Antibody mutations against Wallemia sulfiredoxin, round by round

The target is sulfiredoxin from Wallemia: MTTLPNTSVFQASERSDNVHDEEVPMRVINRPFPPELDEAKVERFMRDYEEGDTFTPIEIWRARNAQGQSFYFSFGGCHRYEAAKRLKRETIRSRIVDVPSTTIRAHLGTSSPV
The parent sequence is an antibody Fv, with heavy chain H: and light chain L: each numbered sequentially: VH: EVQLVESGGGLVQPGGSLRLSCAASGFTVKSSPIHWVRQAPGKGLEWVAYIISRIDFTSYADSVKGRFTISADTSKNTAYLQMNSLRAEDTAVYYCAREGSSSTGRGGIPSGYFFDYWGQGTLVTVSS VL: DIQMTQSPSSLSASVGDRVTITCRASQSIDDYLAWYQQKPGKAPKLLIYSASTLQSGVPSRFSGSRSGTDFTLTISSLQPEDFATYYCQQSYGNPFTFGQGTKVEIK

Computed backbone of the complex, before any changes:
Amino acid sequence: MTTLPNTSVFQASERSDNVHDEEVPMRVINRPFPPELDEAKVERFMRDYEEGDTFTPIEIWRARNAQGQSFYFSFGGCHRYEAAKRLKRETIRSRIVDVPSTTIRAHLGTSSPV
Amino acid sequence: EVQLVESGGGLVQPGGSLRLSCAASGFTVKSSPIHWVRQAPGKGLEWVAYIISRIDFTSYADSVKGRFTISADTSKNTAYLQMNSLRAEDTAVYYCAREGSSSTGRGGIPSGYFFDYWGQGTLVTVSS
Amino acid sequence: DIQMTQSPSSLSASVGDRVTITCRASQSIDDYLAWYQQKPGKAPKLLIYSASTLQSGVPSRFSGSRSGTDFTLTISSLQPEDFATYYCQQSYGNPFTFGQGTKVEIK
Repeated sequence: MTTLPNTSVFQASERSDNVHDEEVPMRVINRPFPPELDEAKVERFMRDYEEGDTFTPIEIWRARNAQGQSFYFSFGGCHRYEAAKRLKRETIRSRIVDVPSTTIRAHLGTSSPV
Repeated sequence: EVQLVESGGGLVQPGGSLRLSCAASGFTVKSSPIHWVRQAPGKGLEWVAYIISRIDFTSYADSVKGRFTISADTSKNTAYLQMNSLRAEDTAVYYCAREGSSSTGRGGIPSGYFFDYWGQGTLVTVSS
Repeated sequence: DIQMTQSPSSLSASVGDRVTITCRASQSIDDYLAWYQQKPGKAPKLLIYSASTLQSGVPSRFSGSRSGTDFTLTISSLQPEDFATYYCQQSYGNPFTFGQGTKVEIK
């Protein structure tokens, strides 16, 4: 078996240059998959929020449609997201990663809005 | 003092285009979402679109999606509504409005979204 | 879409009267409800947000309340300057929607 060139390393380096942190409004975030939640963990995050703690930002993938309009997707961070949702928070601390629309289509198929 | 001033309204033929401006002062369009809300003569209020400039997010009512484009130029502290393929039912006074937000305690617990400052409106008439 | 149904569509009242306007949401919207006043030829003006919080500079004769999906704007003692159309607006979900309005006429 011959080793193939690994172009993923080059692409991963390029993706790291497109990362930034932001407070993202909860209402703009699409979570297309049902979460698997540990209720005790959600309750712990809710208490931590009320005590003023900060968390690792949740990862948000930002993709653009053909018209250049941005869409925001969250696939992980379900406990942090659920805690913020239950506390009715306006925003959630997020790490925005710009991804191609093809990446979103790979996850959502024909359900993709991008 | 917070102010919003709309301009660019006028008479246009069906199928035509018009660009509205919303000049903001006393706050930045980068820091607050800007909405367009319209009111047809003798009718109620209808939300049209909004932009969150700091994250480059836009959202549109179904009645205008694909025809209208909201944008902002943060260096001019101005939001815009580009209206294409205009129809008679687009005839209205167009207001721009700032979305307010409120938070209590640590972590910014929301109290709802509301339009705390409005411009005086600009009339768009779509007629043959 | 969340529909907001206002009643009545219009009313006439005398100065000093207690006036109530009701807005019903088609689903639960928590406290995400605002009230606006609009006078002819003018932009709407925010009166109340979060169902019951009075906006700064708005007279204390205005108040808001909620019972389930029913929201009420009350003017405890109607004044001549309160002649206007009143709108509710929900911000629980997109698209944001307004009630159809209630015109208050002063005799």
All structures and binding outcomes here are computer estimates from predicted interfaces; none has been measured.

Problem: H:R54 sits in CDR-H2. What happens to predicted binding with H:R54->S, which swaps a long, charged side chain for a short, neutral one?

Solution: The mutant is predicted to bind worse, so the parent sequence stays. In the parent, H:R54 forms a salt bridge with target E22, and its side chain hydrogen-bonds to the backbone of target E23. H:S54 keeps only a slight contact with E22. The likely reason is that serine has neither the charge nor the length to replace arginine beside an acidic residue.

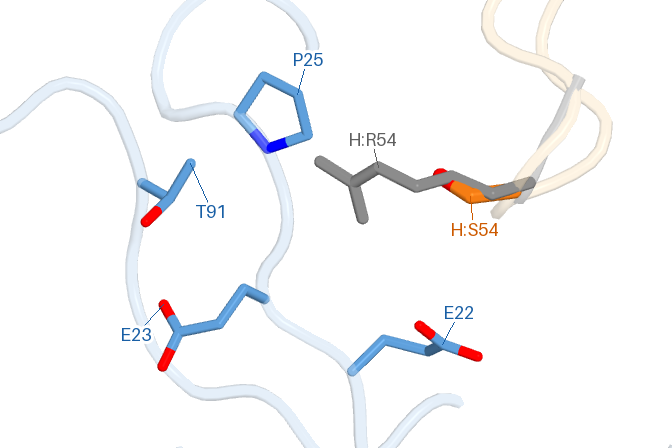
H:R54->S, with the old side chain in gray, the new one in orange and target residues E22, E23, P25 and T91 in blue. The close-ups each come from a single predicted structure, whose polar contacts are dashed; some don't hold up in repeat predictions, and the text doesn't count them.

Problem: Next come two mutations together, H:S101->T in CDR-H3 and L:D30->E in CDR-L1. Each is a conservative change. Does the pair shift the score?

Solution: Hardly at all: the pair scores about level with the parent sequence, which is kept. L:D30 makes a salt bridge with target K88, and L:E30 makes the same one. H:S101 only grazes target E90, and H:T101 has no lasting contact, while H:S111 gains a hydrogen bond to E90. Keeping the negative charge opposite K88 probably helps explain the level result.

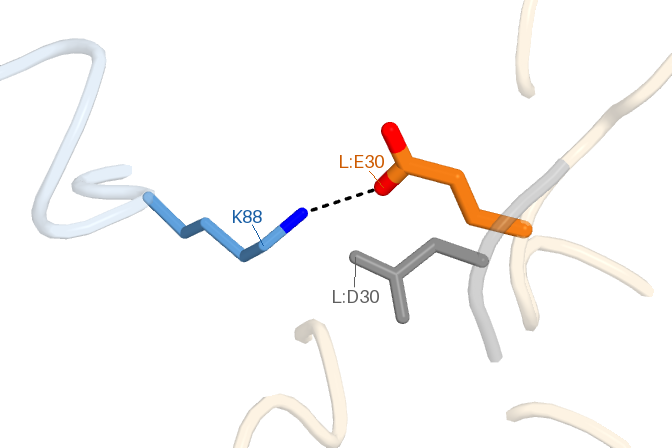
L:D30->E beside target residue K88.

Problem: H:D56, also in CDR-H2, becomes glycine. Can H:D56->G do without the side chain altogether?

Solution: The modelled interaction gets much weaker, and the parent sequence stands. H:D56 makes a salt bridge with target R64, while its backbone hydrogen-bonds to target S70. The mutant's interface is not modelled with confidence, so its new contacts can't be read. Still, glycine has no side chain and so cannot pair with R64, which is a plausible cause of the drop.

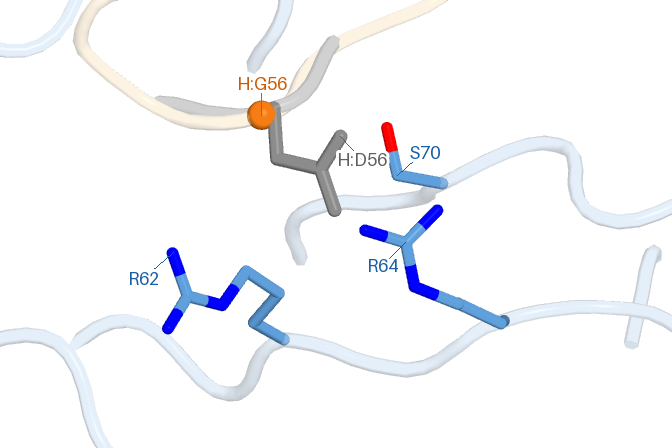
H:D56->G near target residues R62, R64 and S70.

Problem: Now the reverse kind of change, in CDR-H3. H:G108->R puts a large, positively charged side chain where there was none. Is it welcome?

Solution: This one scores above the parent and becomes the new parent sequence. The contacts say little about why. H:G108 lightly touches target E90, and H:R108 lightly touches target K88 and R89, two residues that are themselves positively charged. No strong new bond appears, so the predicted gain has to be taken without a clear explanation.

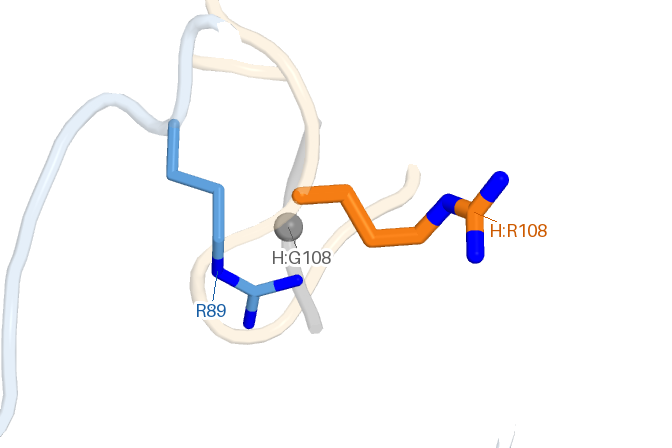
H:G108->R, with target residue R89 drawn.

Problem: The neighboring glycine is tested in turn. What does H:G107->E do, adding a negative charge to the same CDR-H3 loop?

Solution: It is predicted to bind worse, and the parent sequence, with H:R108, is retained. H:G107 makes light contact with target R89 and E90, whereas H:E107 has no steady contact with the target. So the new charge finds no partner in the model. Losing such a faint contact hardly accounts for the decline, and the rest is unexplained.

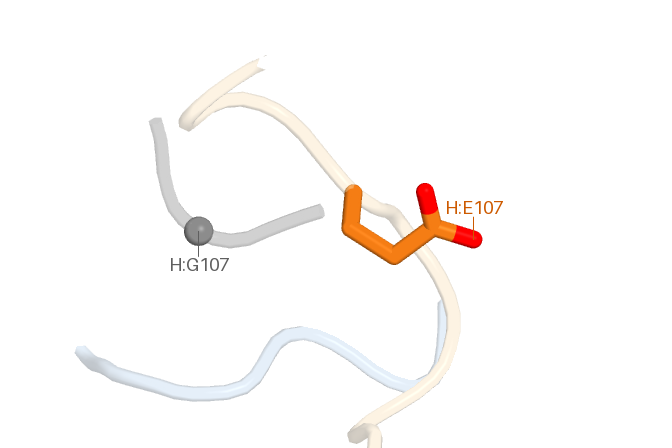
H:G107->E, with the old binder laid onto the new pose and no target residue close enough to be drawn.

Problem: Two loops change at once in this round: H:R54->Y in CDR-H2 and H:P110->L in CDR-H3. Position 54 trades charge for an aromatic ring. How does the pair fare?

Solution: The modelled interaction gets stronger, and both mutations enter the parent sequence. H:R54 had its salt bridge with target E22 and a side-chain hydrogen bond to the backbone of E23. H:Y54 gives up the salt bridge, keeps a side-chain hydrogen bond to the E23 backbone, and packs against E22 and P25. H:P110 packed on target K88; H:L110 instead pairs backbone to backbone with K88 and packs on E90. Nearby, H:R108 gains a backbone pairing and packing with E90, while H:Y50 loses its hydrogen bond to R27. Tyrosine, both aromatic and polar, may suit this mixed surface, but the round cannot divide the credit between the two mutations.

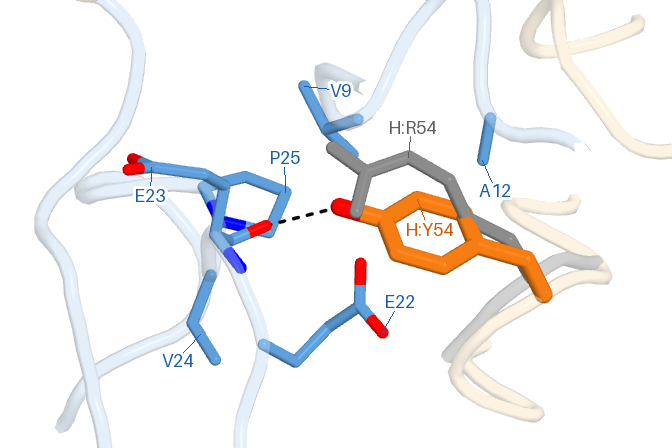
H:R54->Y, with the old binder laid onto the new pose, near target residues E22, E23, V24 and P25.

Problem: H:I52->L in CDR-H2 is paired with L:D30->N in CDR-L1. One only reshapes a greasy side chain; the other removes a charge. What is the net effect?

Solution: The pair scores below the parent sequence, which is unchanged. H:L52 packs on target P25 just as H:I52 did. L:N30, however, loses the salt bridge that L:D30 made with target K88, and H:Y54 no longer packs on E22. Asparagine is neutral, so the missing charge pair is a reasonable suspect, though the two mutations were not tested apart.

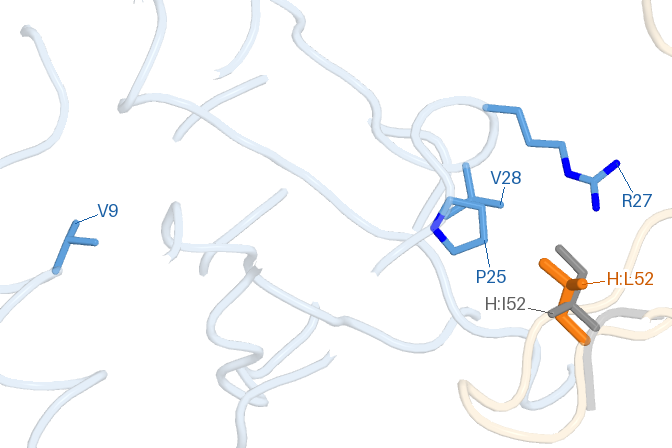
H:I52->L near target residues P25, R27 and V28.

Problem: Position 52 returns in H:I52->H, now alongside H:E99->Q in CDR-H3. Can a polar ring replace isoleucine, and a neutral amide replace glutamate?

Solution: Together they are predicted to bind far worse, so the parent sequence remains. There, H:I52 packs on target P25 and H:E99 makes a salt bridge with target R27. The mutant yields no trustworthy interface model, so what replaces those contacts is unknown. Glutamine lacks the charge to pair with R27, which may contribute, but histidine's share can't be separated.

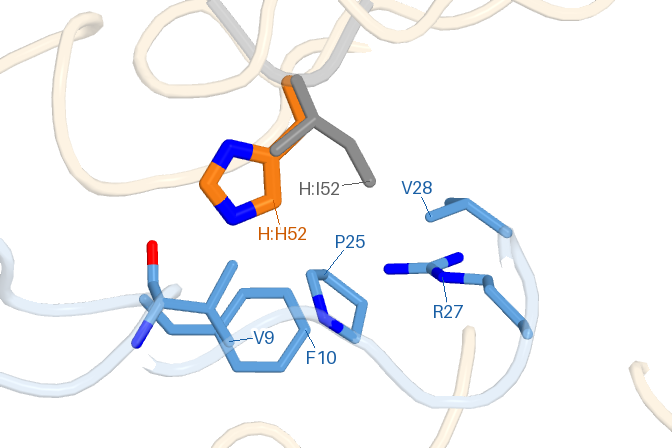
H:I52->H, laid onto the earlier design's pose, near target residues P25, R27 and V28.

Problem: What if the charge at 99 is reversed rather than removed? H:E99->R is combined with L:D30->E.

Solution: Predicted binding falls steeply, and the parent sequence is kept. The salt bridge from H:E99 to target R27 is gone, and H:R99 makes only a slight contact with target E23. L:E30 leaves K88 for a salt bridge with target R89 and packs on target Y49. The whole binding pose has changed, which limits any comparison. Placing arginine where it would face R27 invites repulsion, a likely but unisolated cause.

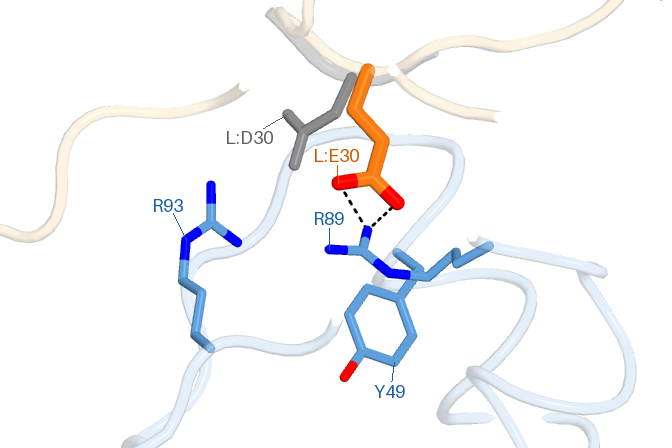
L:D30->E, with the old binder laid onto the new pose, near target residues Y49, R89 and R93.

Problem: Would a larger aromatic side chain do more at position 54? H:Y54->W is tried with H:T58->V, both in CDR-H2.

Solution: No; the pair scores below the parent sequence, which carries on. H:W54 retains the side-chain hydrogen bond to the E23 backbone and the packing on P25, but loses H:Y54's packing on E22. H:V58 drops the light contact H:T58 had with target Q69. Elsewhere H:L110 stops packing on E90, while H:R106 gains a backbone hydrogen bond to R89. Tryptophan's extra bulk may fit less well here, though the second mutation clouds the verdict.

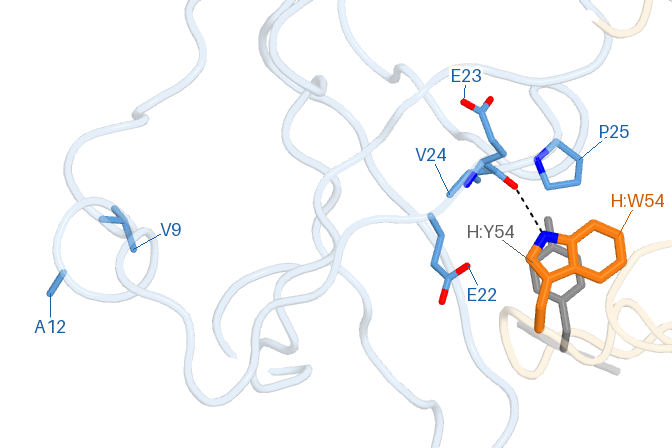
H:Y54->W near target residues E22, E23, V24 and P25.

Problem: H:F57->Y, in CDR-H2, adds a single hydroxyl to an aromatic ring. Does that matter?

Solution: Predicted binding is essentially unchanged, and the mutation is not adopted. H:F57 packs on target V28 and Y72, and H:Y57 does the same. The shared aromatic ring probably accounts for the tie, since the added hydroxyl brings no new contact in the model.

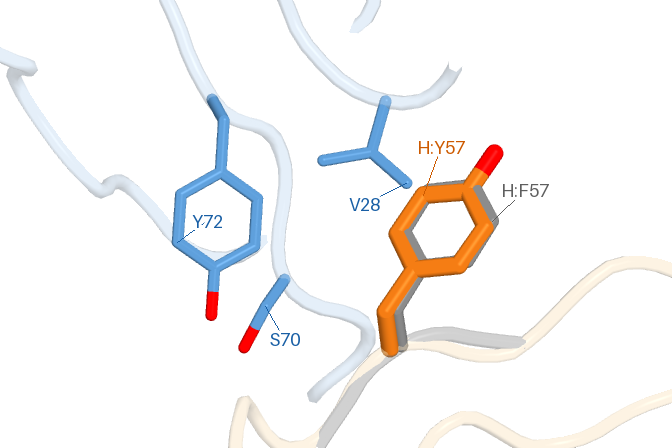
H:F57->Y near target residues V28, S70 and Y72.

Problem: H:Y54->S now changes position 54 by itself. How much rests on the tyrosine?

Solution: The modelled interaction gets weaker, so the parent sequence keeps H:Y54. That tyrosine packs on target E22 and P25 and hydrogen-bonds through its side chain to the E23 backbone. H:S54 holds no steady contact with the target. Serine is polar but small, and it probably cannot supply the surface that the ring does.

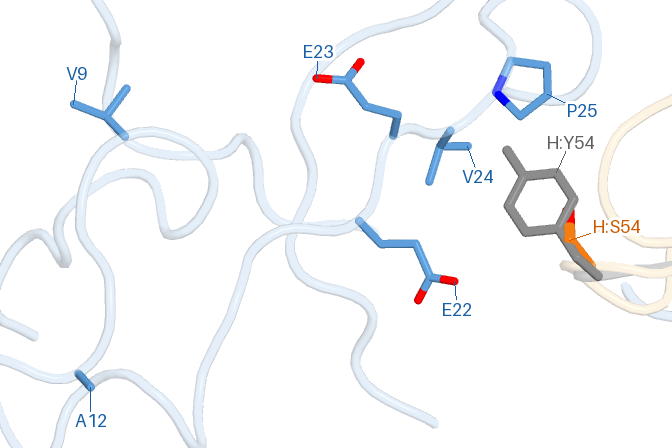
H:Y54->S near target residues E22, E23, V24 and P25.

Problem: In CDR-H3, H:I109->A trims a bulky side chain to a small one. Does less bulk cost binding?

Solution: Quite the opposite: the mutant scores above its parent and becomes the new parent sequence. H:I109 made only light contacts with target L87, K88, R89 and E90, while H:A109 packs on K88. H:S101 gains a hydrogen bond to E90 and H:Y113 packs on it, but H:R108 loses its backbone pairing, packing and salt bridge with that same residue. The smaller side chain may let the loop settle differently, though such mixed changes don't prove it.

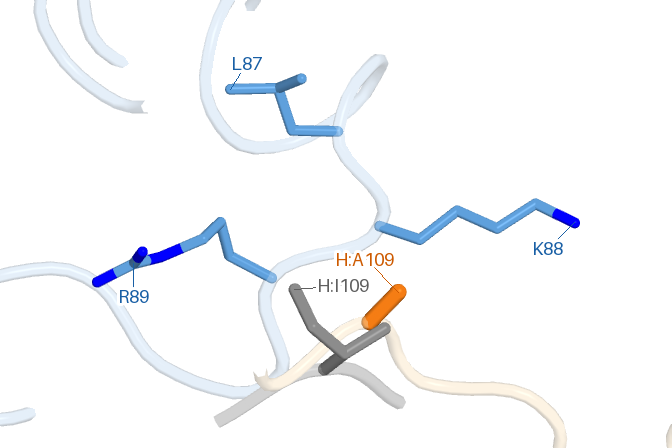
H:I109->A near target residues L87, K88 and R89.

Problem: Two familiar positions change together, H:Y54->I and H:E99->Y. Can a greasy side chain and an aromatic one take over?

Solution: The pair is predicted to bind far worse, and the parent sequence holds. In it, H:Y54 packs on E22 and hydrogen-bonds through its side chain to the E23 backbone; H:E99 makes its salt bridge with R27 despite lying near the like-charged E90. The mutant's interface can't be modelled with confidence. Isoleucine cannot form that side-chain hydrogen bond and tyrosine lacks glutamate's charge, so either loss, or both, could be responsible.

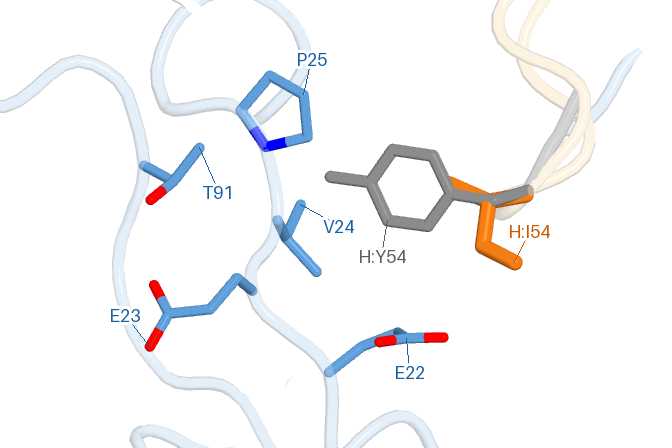
H:Y54->I, laid onto the earlier design's pose, near target residues E22, E23, V24 and P25.

Problem: H:L110->S, in CDR-H3, replaces a greasy side chain with a small polar one. Does the loop tolerate it?

Solution: It scores below the parent sequence, which therefore stays. H:L110 pairs backbone to backbone with target K88 and packs on E90, whereas H:S110 has no steady contact. H:A109 takes up a backbone pairing with K88, but the E90 contacts of H:S101 and H:Y113 disappear. Serine probably offers too little surface for the packing that leucine provides.

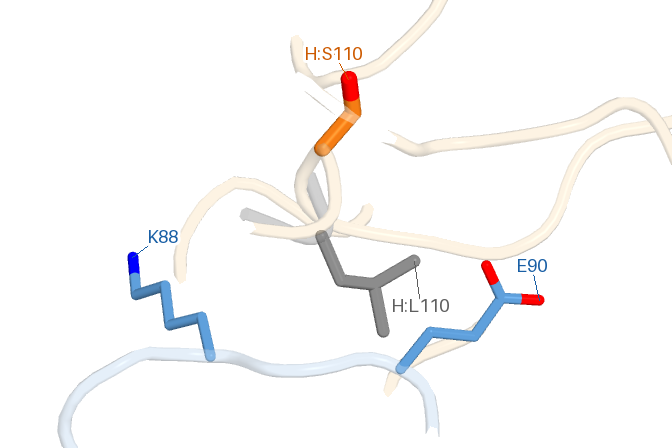
H:L110->S near target residues K88 and E90.

Problem: H:F57->L in CDR-H2 is joined by H:A109->D in CDR-H3. One removes an aromatic ring, and the other adds a negative charge. What follows?

Solution: Predicted binding drops sharply, and the mutations are discarded. H:L57 still packs on V28 and Y72. H:D109 even gains contacts: a backbone pairing with L87, packing on R89 and a side-chain hydrogen bond to the E90 backbone. H:S102 and H:S103 add hydrogen bonds to E90, while H:Y50 loses its packing on R27 and H:Y60 its packing on Q69. These contacts don't explain so large a fall, and neither mutation can be singled out.

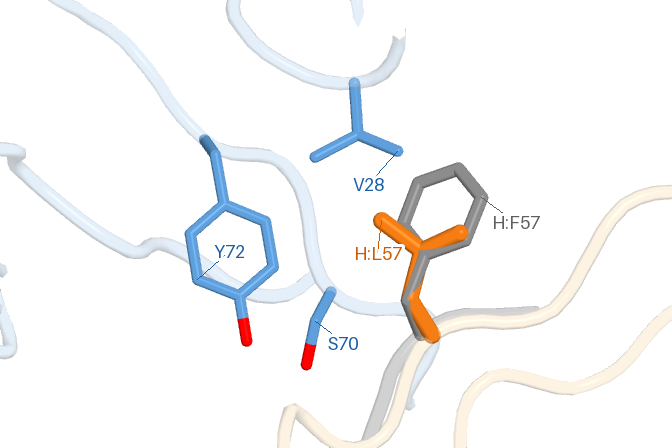
H:F57->L near target residues V28, S70 and Y72.

The overall best is therefore the parent sequence set by H:I109->A, which also carries H:G108->R, H:R54->Y and H:P110->L. It is predicted to bind far better than the starting Fv: VH: EVQLVESGGGLVQPGGSLRLSCAASGFTVKSSPIHWVRQAPGKGLEWVAYIISYIDFTSYADSVKGRFTISADTSKNTAYLQMNSLRAEDTAVYYCAREGSSSTGRGRALSGYFFDYWGQGTLVTVSS VL: DIQMTQSPSSLSASVGDRVTITCRASQSIDDYLAWYQQKPGKAPKLLIYSASTLQSGVPSRFSGSRSGTDFTLTISSLQPEDFATYYCQQSYGNPFTFGQGTKVEIK

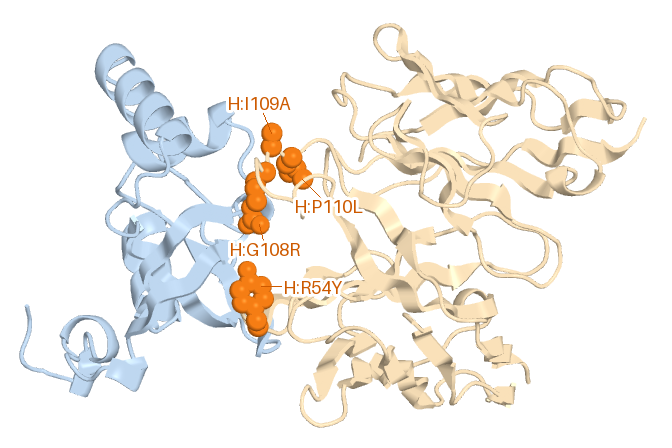
The whole final complex, with the target in pale blue, the binder in pale orange and the side chains that differ from the start as orange spheres.

What do the predictions favor against this target? First, acids opposite its basic residues. H:D56 pairs with R64, H:E99 with R27 and L:D30 with K88. Removing H:D56 alone is costly. Every replacement of H:E99 scores far worse, though always with a second mutation present. At L:30, glutamate is tolerated in one pairing, while neutral asparagine appears only in a losing pair.

Second, position H:54 favors a side chain that both packs and hydrogen-bonds, beside E22, E23 and P25. Tyrosine serves best so far; serine loses on its own, and tryptophan and isoleucine lose in company. H:F57 wants to pack on V28 and Y72, where phenylalanine and tyrosine are equivalent and leucine remains unresolved. H:I52 packs on P25, and neither replacement helps, though both were tested in pairs.

Third, the CDR-H3 loop near K88 and E90 favors leucine at H:110 over serine, alanine over isoleucine at H:109, and arginine over glycine at H:108, the last for reasons the contacts don't show. Avoid glutamate at H:107, and treat aspartate at H:109 with caution, since it was tried only alongside another mutation.